The target is a flagellar protein from Desulfuribacillus.

Target sequence: MSYDICSICGRFYAKDGQSYCGECRDKDKKEFNKLRTLVKQRPGILAFEASNQTGIPINTIMRYVKERRIYIAGDGKDSGKIYFRDTLPEDSRKRRWTND

Starting nanobody, numbered sequentially along the chain: QVQLQESGGGLVQAGGSLRLSCAASGRTDGIREMGWFRQAPGKEREFVAAVDFITDTTYYADSVKGRFTISRDNAKNTVFLQMNSLKPEDTAVYYCAGSARVRTRGGSRWELYWGKGTQVTVSS

Predicted structure:
Amino acid sequence: MSYDICSICGRFYAKDGQSYCGECRDKDKKEFNKLRTLVKQRPGILAFEASNQTGIPINTIMRYVKERRIYIAGDGKDSGKIYFRDTLPEDSRKRRWTND
Amino acid sequence: QVQLQESGGGLVQAGGSLRLSCAASGRTDGIREMGWFRQAPGKEREFVAAVDFITDTTYYADSVKGRFTISRDNAKNTVFLQMNSLKPEDTAVYYCAGSARVRTRGGSRWELYWGKGTQVTVSS
Repeated sequence: MSYDICSICGRFYAKDGQSYCGECRDKDKKEFNKLRTLVKQRPGILAFEASNQTGIPINTIMRYVKERRIYIAGDGKDSGKIYFRDTLPEDSRKRRWTND
Repeated sequence: QVQLQESGGGLVQAGGSLRLSCAASGRTDGIREMGWFRQAPGKEREFVAAVDFITDTTYYADSVKGRFTISRDNAKNTVFLQMNSLKPEDTAVYYCAGSARVRTRGGSRWELYWGKGTQVTVSS
């Protein structure tokens, strides 16, 4: 049995093809669902206010962007707004989530 | 390509006041939110206050609401944090943070910028 290093906490865990250990996966799932619930209730909420309301560290929210789990709009009236893949704007086919 | 420079930290007695400043320089045209986070020893960095640069809406953590006021200089990309009625639990390193859209070759991306931090110590 080989082991990986958890990209969140740095602990070793049994290799299963995932980037996080089981404990960090559970914590991340709870935090992400908290963010999803908040954004559904307040669709225009911005990242700093979302961090404020949920207690999720702002760096974690930005990690979700890098992992392509959320999208932060770059242009127009919606600039700075948070979307999930299933809530992308109507013109979302022209916008690709960036991993930059 | 945004640099954030804090100033105004220090030592103060409980009940006292301090005013923090943060000046943004470089490519500042894409800044959407700017504000303050703080980190006490052994704790995670937490949100304090921010201003939305488009709507001028301000937001505050519950723990500072009524005591802290964030404002900005409309002519410059500078925000201020007026901290009144300070408590020992406000002791932390205060970091200026900015969320900005940055142009790239293939479009744009959102970047989070941090200052180096300024120490605030509130003695009882």

Every structure and outcome here comes from computer prediction, with nothing measured experimentally.

## Variant 1: positions 35 and 99

Q: The binder's Gly35 (CDR1) grazes the target's Phe48, and its Ser99 (CDR3) rests against the same ring. What follows from Gly35Asn with Ser99Leu?

A: The modelled interface deteriorates sharply, leaving no reliable pose. Both side chains grow, so either may crowd Phe48.

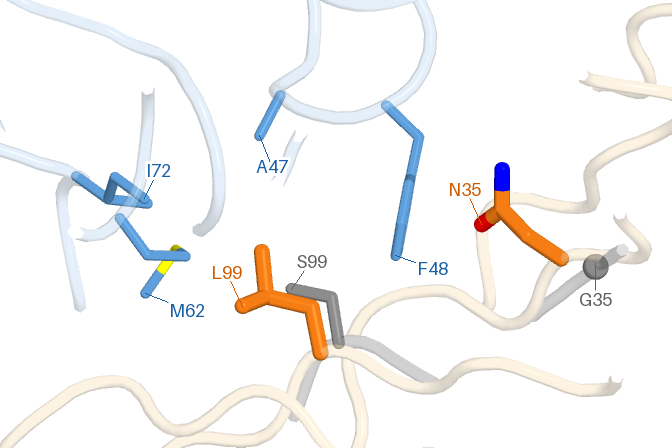
Gly35Asn and Ser99Leu near target Ala47, Phe48, Met62 and Ile72, with old side chains gray, new ones orange and target residues blue. In every panel, a dashed line is a polar contact in that particular model; the text counts only contacts that most of the models share.

## Variant 2: positions 32 and 33

Q: In CDR1, Arg32 and Glu33 both touch target Leu46. Arg32 hydrogen-bonds to the target backbone at Ser79, while Glu33 does so at Ala47 and Phe48, also packing against the latter. How does Arg32Ser with Glu33Ile fare?

A: It underperforms badly in silico, without a dependable placement. Serine is short and isoleucine's side chain cannot hydrogen-bond, so either could cost an anchor.

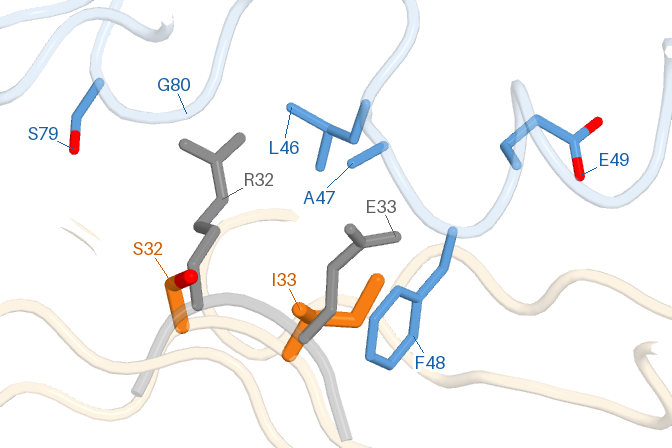
Arg32Ser and Glu33Ile overlaid on the earlier pose, near target Leu46, Ala47, Phe48 and Ser79.

## Variant 3: positions 33 and 101

Q: Arg101 (CDR3) packs and hydrogen-bonds at target Gly74 and forms a salt bridge with Asp75. What if Arg101Leu accompanies Glu33Ala, which trims that backbone-binding glutamate?

A: The pair is predicted to be damaging, and the pose becomes uncertain. Losing Glu33's hydrogen bonds is a plausible cause, though neither mutation is isolated.

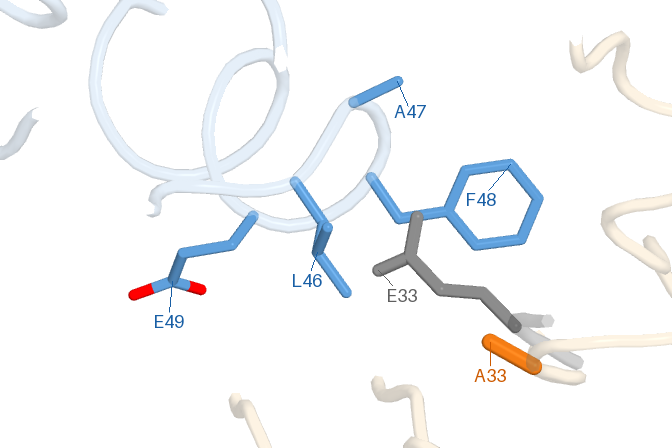
Glu33Ala overlaid on the earlier pose, beside target Leu46 through Glu49.

## Variant 4: position 110

Q: Trp110 (CDR3) lies against target Ile72 and Gly80 and hydrogen-bonds to the backbone of Ile72 and Ala73. What does Trp110Leu do?

A: The modelled interface improves, and this variant becomes the incumbent, the best design so far. Leu110 retains only the packing with Ile72. The contacts alone do not explain the gain, but a smaller hydrophobic group may fit this strand more comfortably.

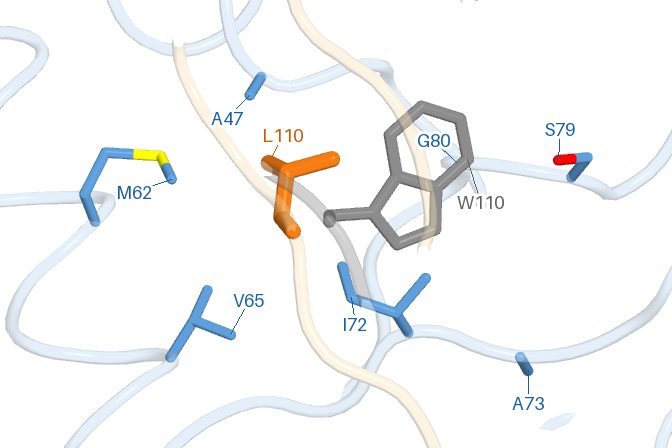
Trp110Leu among target Met62, Ile72, Ala73 and Gly80.

## Variant 5: position 35

Q: Gly35 only brushes target Phe48. What happens with Gly35Arg alone?

A: The mutation is predicted to be severely damaging, and no credible complex emerges. Glycine's lack of a side chain probably leaves space that the target's ring needs.

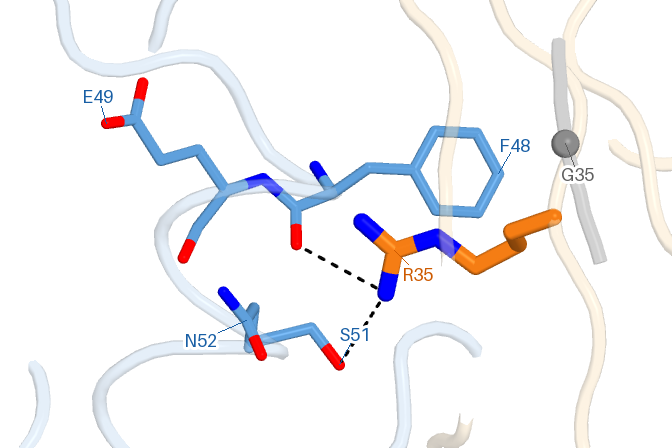
Gly35Arg near target Phe48, Glu49, Ser51 and Asn52.

## Variant 6: positions 108 and 110

Q: In CDR3, Ser108 has no consistent partner, while Leu110 meets target Ile72. How do Ser108Asp and Leu110Glu compare with the incumbent?

A: Together they underperform by a wide margin in silico, with the pose unresolved. Charge against hydrophobic Ile72 could be costly, as could extra acidity near target Asp75.

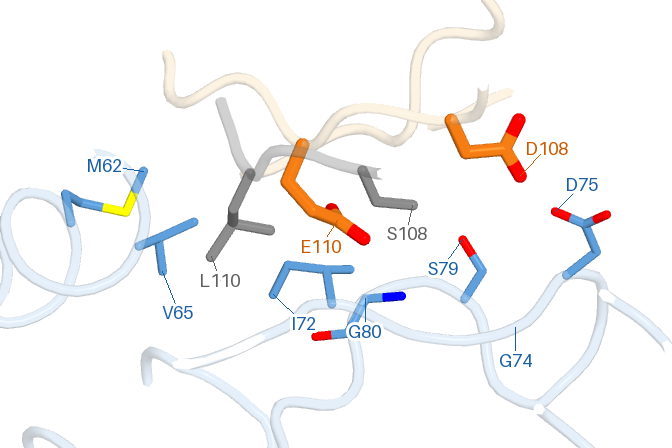
Ser108Asp and Leu110Glu overlaid on the earlier pose, near target Met62, Ile72, Gly74 and Asp75.

## Variant 7: positions 33 and 103

Q: Glu33 holds the target backbone at Ala47 and Phe48, whereas Arg103 (CDR3) makes no lasting contact. What comes of Glu33Met with Arg103Leu?

A: The modelled interface deteriorates greatly, and placement is unreliable. Methionine offers similar length without the carboxylate, which may be what matters, although Arg103Leu could contribute.

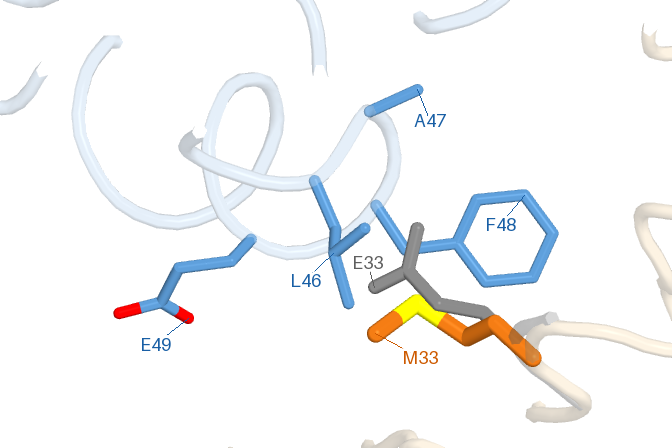
Glu33Met overlaid on the earlier pose, beside target Leu46 through Glu49.

## Variant 8: positions 32 and 107

Q: In the incumbent, Arg32 lies against target Leu46 and Ser79 and hydrogen-bonds to the backbone of Lys77 and Ser79. Gly107 (CDR3) skims target Arg96. What about Arg32Glu with Gly107Thr?

A: Heavy damage is predicted, with no settled pose. Glutamate cannot donate hydrogen bonds to backbone carbonyls as arginine can, which may explain it, though the threonine's share is unknown.

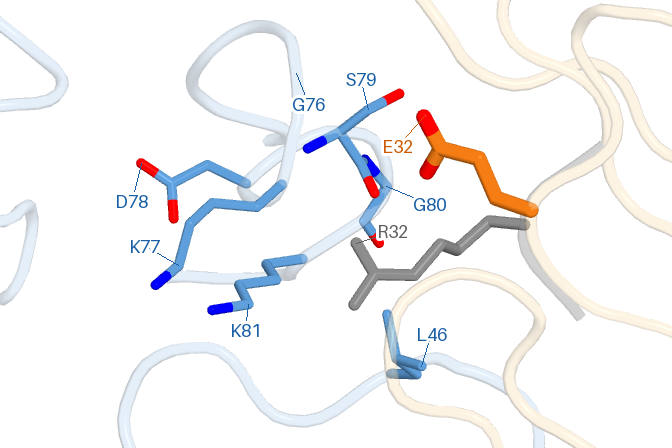
Arg32Glu overlaid on the earlier pose, near target Leu46, Lys77, Asp78 and Ser79.

## Variant 9: position 35

Q: Gly35 sits at the edge of target Phe48. How does the hydrophobic substitution Gly35Leu fare?

A: It strongly underperforms in silico and finds no convincing placement. Since polar, charged and hydrophobic replacements all accompany large losses, size is the likely problem.

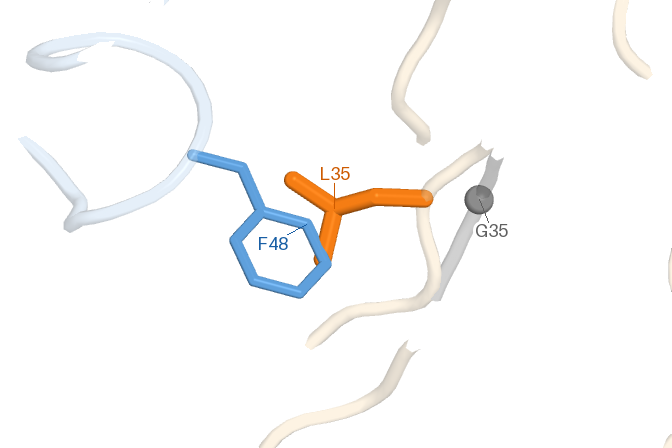
Gly35Leu overlaid on the earlier pose, beside target Phe48.

## Variant 10: positions 32 and 106

Q: Arg32 bonds to the target's loop at Lys77 and Ser79, and Gly106 (CDR3) lightly touches target Arg96. What results from Arg32Lys with Gly106Asn?

A: The modelled interface deteriorates steeply, and its geometry is uncertain. Lysine preserves charge but may miss arginine's spread of hydrogen bonds. Alternatively, CDR3 may need glycine's flexibility.

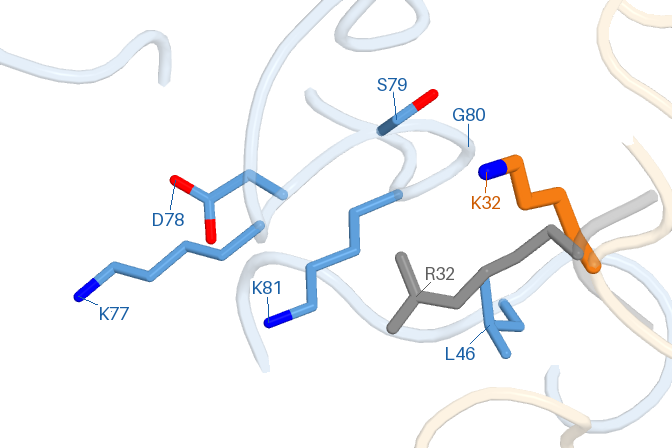
Arg32Lys near target Leu46, Lys77, Ser79 and Gly80.

## Variant 11: positions 33 and 110

Q: Glu33 reaches the target backbone at Ala47 and Phe48, and Leu110 contacts Ile72. What is the effect of Glu33Ser with Leu110Phe?

A: The combination is predicted to be highly damaging, with no trustworthy pose. Serine may fall short of the backbone, and phenylalanine restores aromatic bulk where leucine did better than tryptophan.

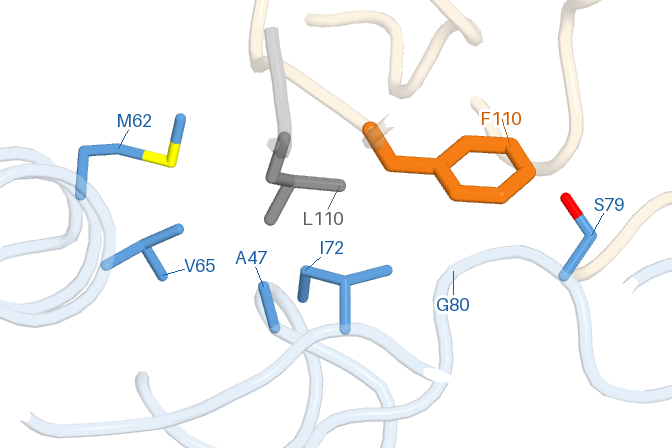
Leu110Phe overlaid on the earlier pose, among target Met62, Val65 and Ile72.

## Variant 12: positions 33 and 106

Q: Glu33 sits where the target's Ala47 begins a helix, while Gly106 grazes target Arg96. How does Glu33Arg with Gly106Trp perform?

A: It underperforms drastically in silico, and no clear complex forms. A helix's first turn exposes backbone NH groups that generally suit acids, so reversing the charge probably hurts. Tryptophan may also strain CDR3.

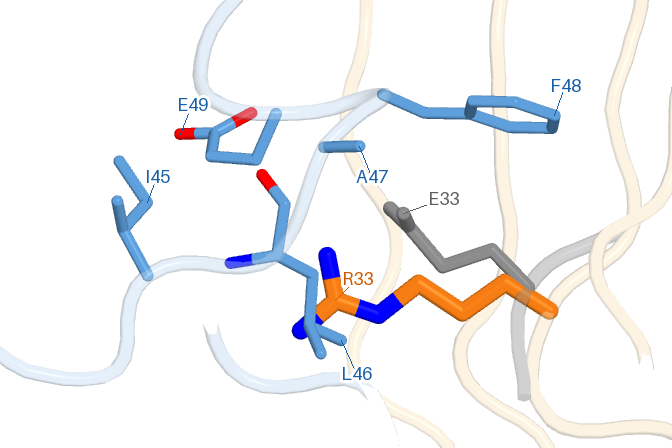
Glu33Arg overlaid on the earlier pose, beside target Ile45 through Glu49.

## Variant 13: positions 59 and 103

Q: Tyr59 (CDR2) leans on target Glu49, and Arg103 has no regular partner. What do Tyr59Arg and Arg103Glu bring?

A: The modelled interface deteriorates, and the binder adopts another pose. Rather than pairing with Glu49, Arg59 hydrogen-bonds to the backbone of target Phe12, close to the like-charged Arg11. Glu103 remains unengaged. Losing tyrosine's packing may loosen the original arrangement.

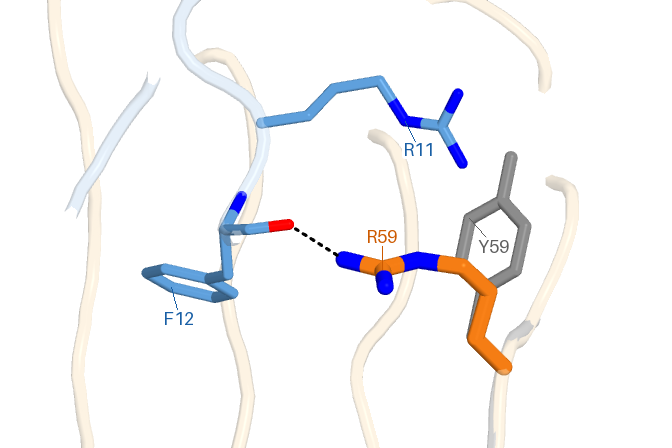
Tyr59Arg near target Arg11 and Phe12, with the old binder superimposed on the new pose.

## Variant 14: positions 52 and 106

Q: The binder's Asp52 (CDR2) touches target Leu46, and Gly106 just reaches Arg96. Where does Asp52Ile with Gly106Tyr lead?

A: Serious damage is predicted, with the binder's position left in doubt. Isoleucine looks compatible with leucine, so the contacts offer little explanation. Either mutation might distort its own loop.

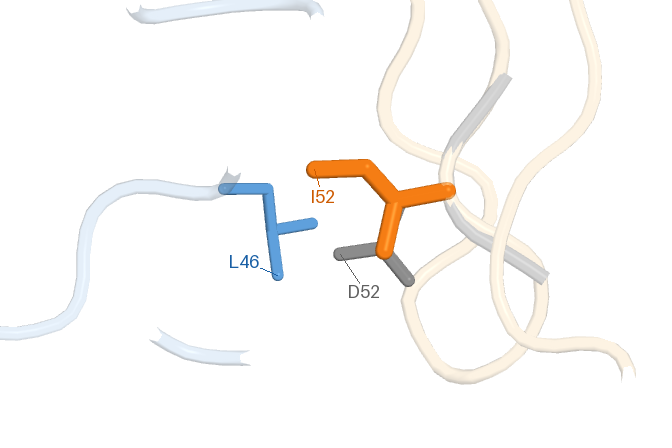
Asp52Ile overlaid on the earlier pose, beside target Leu46.

## Variant 15: positions 59 and 97

Q: Tyr59 rests against target Glu49, and Ala97 (CDR3) against Phe48. What happens under Tyr59Arg with Ala97Val?

A: The variant underperforms markedly in silico and lacks a dependable pose. Valine may crowd Phe48, while tyrosine's packing is again removed, so the cause stays ambiguous.

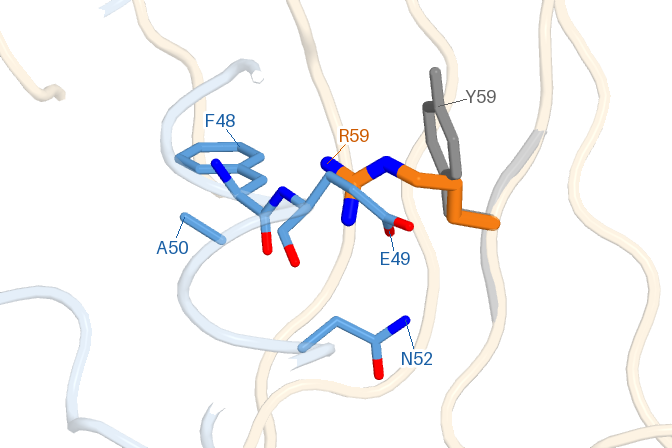
Tyr59Arg overlaid on the earlier pose, near target Phe48, Glu49 and Asn52.

## Variant 16: positions 101 and 107

Q: Arg101 forms a salt bridge with target Asp75, and Gly107 skims target Arg96. How does Arg101Leu with Gly107Val fare?

A: The pair is predicted to be advantageous and joins Trp110Leu in the new incumbent. Leu101 packs against target Ser79 and Val107 against Asp100, although binder Arg103 now approaches the like-charged Arg96. The new packing may outweigh the salt bridge, but neither mutation earns separate credit. In hindsight, Glu33Ala looks the likelier culprit in variant 3.

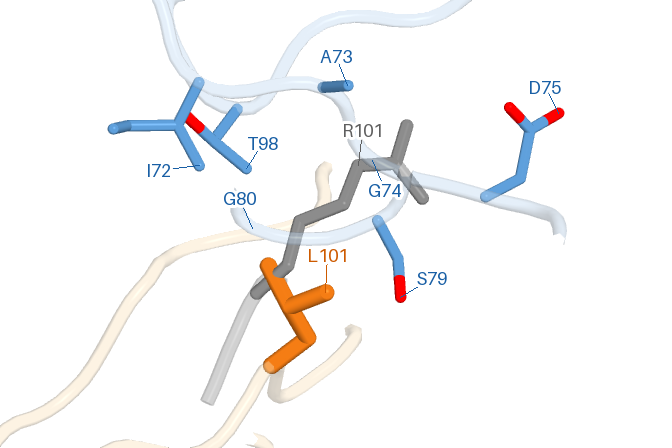
Arg101Leu near target Gly74, Asp75, Ser79 and Gly80.

## Variant 17: position 33

Q: Glu33 now hydrogen-bonds to the target backbone at Ala47, Phe48 and Glu49, besides packing against Leu46 and Phe48. What does Glu33Tyr do alone?

A: The modelled interface deteriorates severely, with no reliable placement. This isolates position 33 and suggests that a bulky ring with a hydroxyl cannot replace a carboxylate capping the helix.

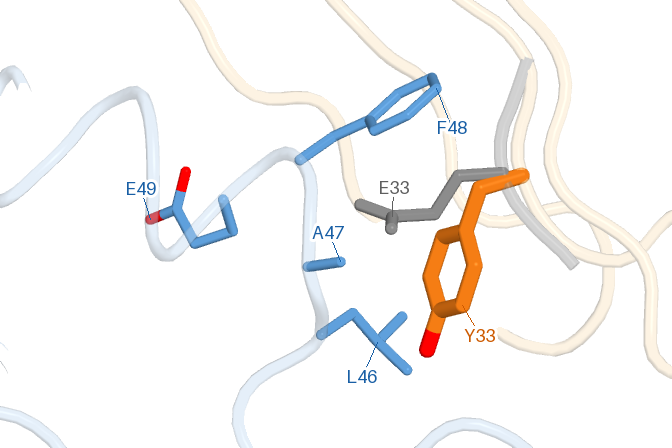
Glu33Tyr overlaid on the earlier pose, beside target Leu46 through Glu49.

## Variant 18: positions 33 and 110

Q: Glu33 meets that same helix end, and Leu110 now contacts target Met62 and Ile72. What follows from Glu33Met with Leu110Trp?

A: The variant greatly underperforms in silico, and the binder relocates. Met33 lies against target Arg11 and Phe12. Trp110 touches Ile5, Ser7, Cys9 and Gly10 and hydrogen-bonds to the backbone of Ile8. These contacts probably reflect loss of the original anchoring.

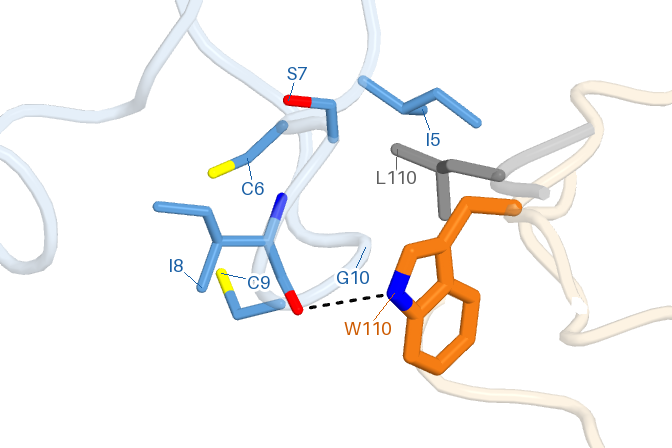
Leu110Trp near target Ile5 through Gly10, with the old binder superimposed on the new pose.

## Variant 19: positions 104 and 108

Q: In CDR3, Thr104 has no persistent contact, and Ser108 now touches target Gly74. What comes of Thr104Ile with Ser108Thr?

A: This variant outperforms the incumbent in silico and replaces it. Thr108 keeps Gly74, adds packing against target Thr98 and forms a backbone-to-backbone hydrogen bond with target Asn99, which Val107 also touches. Ile104 stays unengaged. Threonine may help seat the loop, though an indirect effect of isoleucine remains possible.

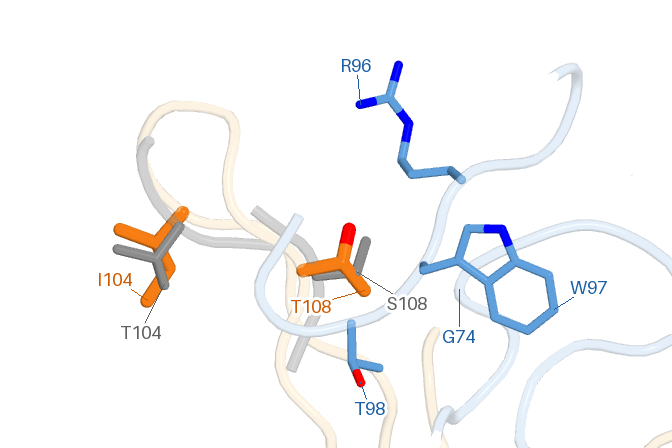
Thr104Ile and Ser108Thr, with target Gly74, Arg96, Trp97 and Thr98.

## The resulting design

Variant 19 is the overall best, carrying Arg101Leu, Thr104Ile, Gly107Val, Ser108Thr and Trp110Leu, all in CDR3. Its modelled interface is confidently placed and greatly improves on the start.

Final sequence: QVQLQESGGGLVQAGGSLRLSCAASGRTDGIREMGWFRQAPGKEREFVAAVDFITDTTYYADSVKGRFTISRDNAKNTVFLQMNSLKPEDTAVYYCAGSALVRIRGVTRLELYWGKGTQVTVSS

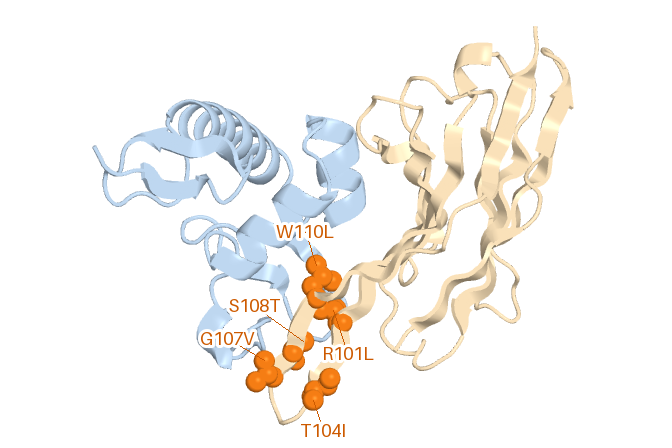
The final complex, with the target pale blue, the binder pale orange and mutated side chains as orange spheres.

## What the target wants

The predictions favor a close enclosure of target Phe48, formed by binder Phe37, Phe47, Ala50, Tyr59, Ala97, Ser99 and Leu112, with position 35 left as glycine. Binder Phe37, Leu112 and Trp114 also cover target Ile58, though these were never varied.

They favor glutamate at binder position 33, bonding to the target backbone from Ala47 to Glu49, since every variant replacing it underperforms. Keeping binder Arg32, Asp52, Tyr59 and Gly106 also looks prudent, although each was changed only in pairs.

In CDR3, the models prefer moderate, uncharged side chains at several contacts: Leu110 against target Met62 and Ile72 and, on the evidence of paired mutations, Leu101 against Ser79, with Val107 and Thr108 along Thr98 and Asn99. The salt bridge to target Asp75 appears dispensable. The predictions argue against crowding Phe48, removing Glu33's carboxylate and, less conclusively, placing charge or aromatic bulk at position 110.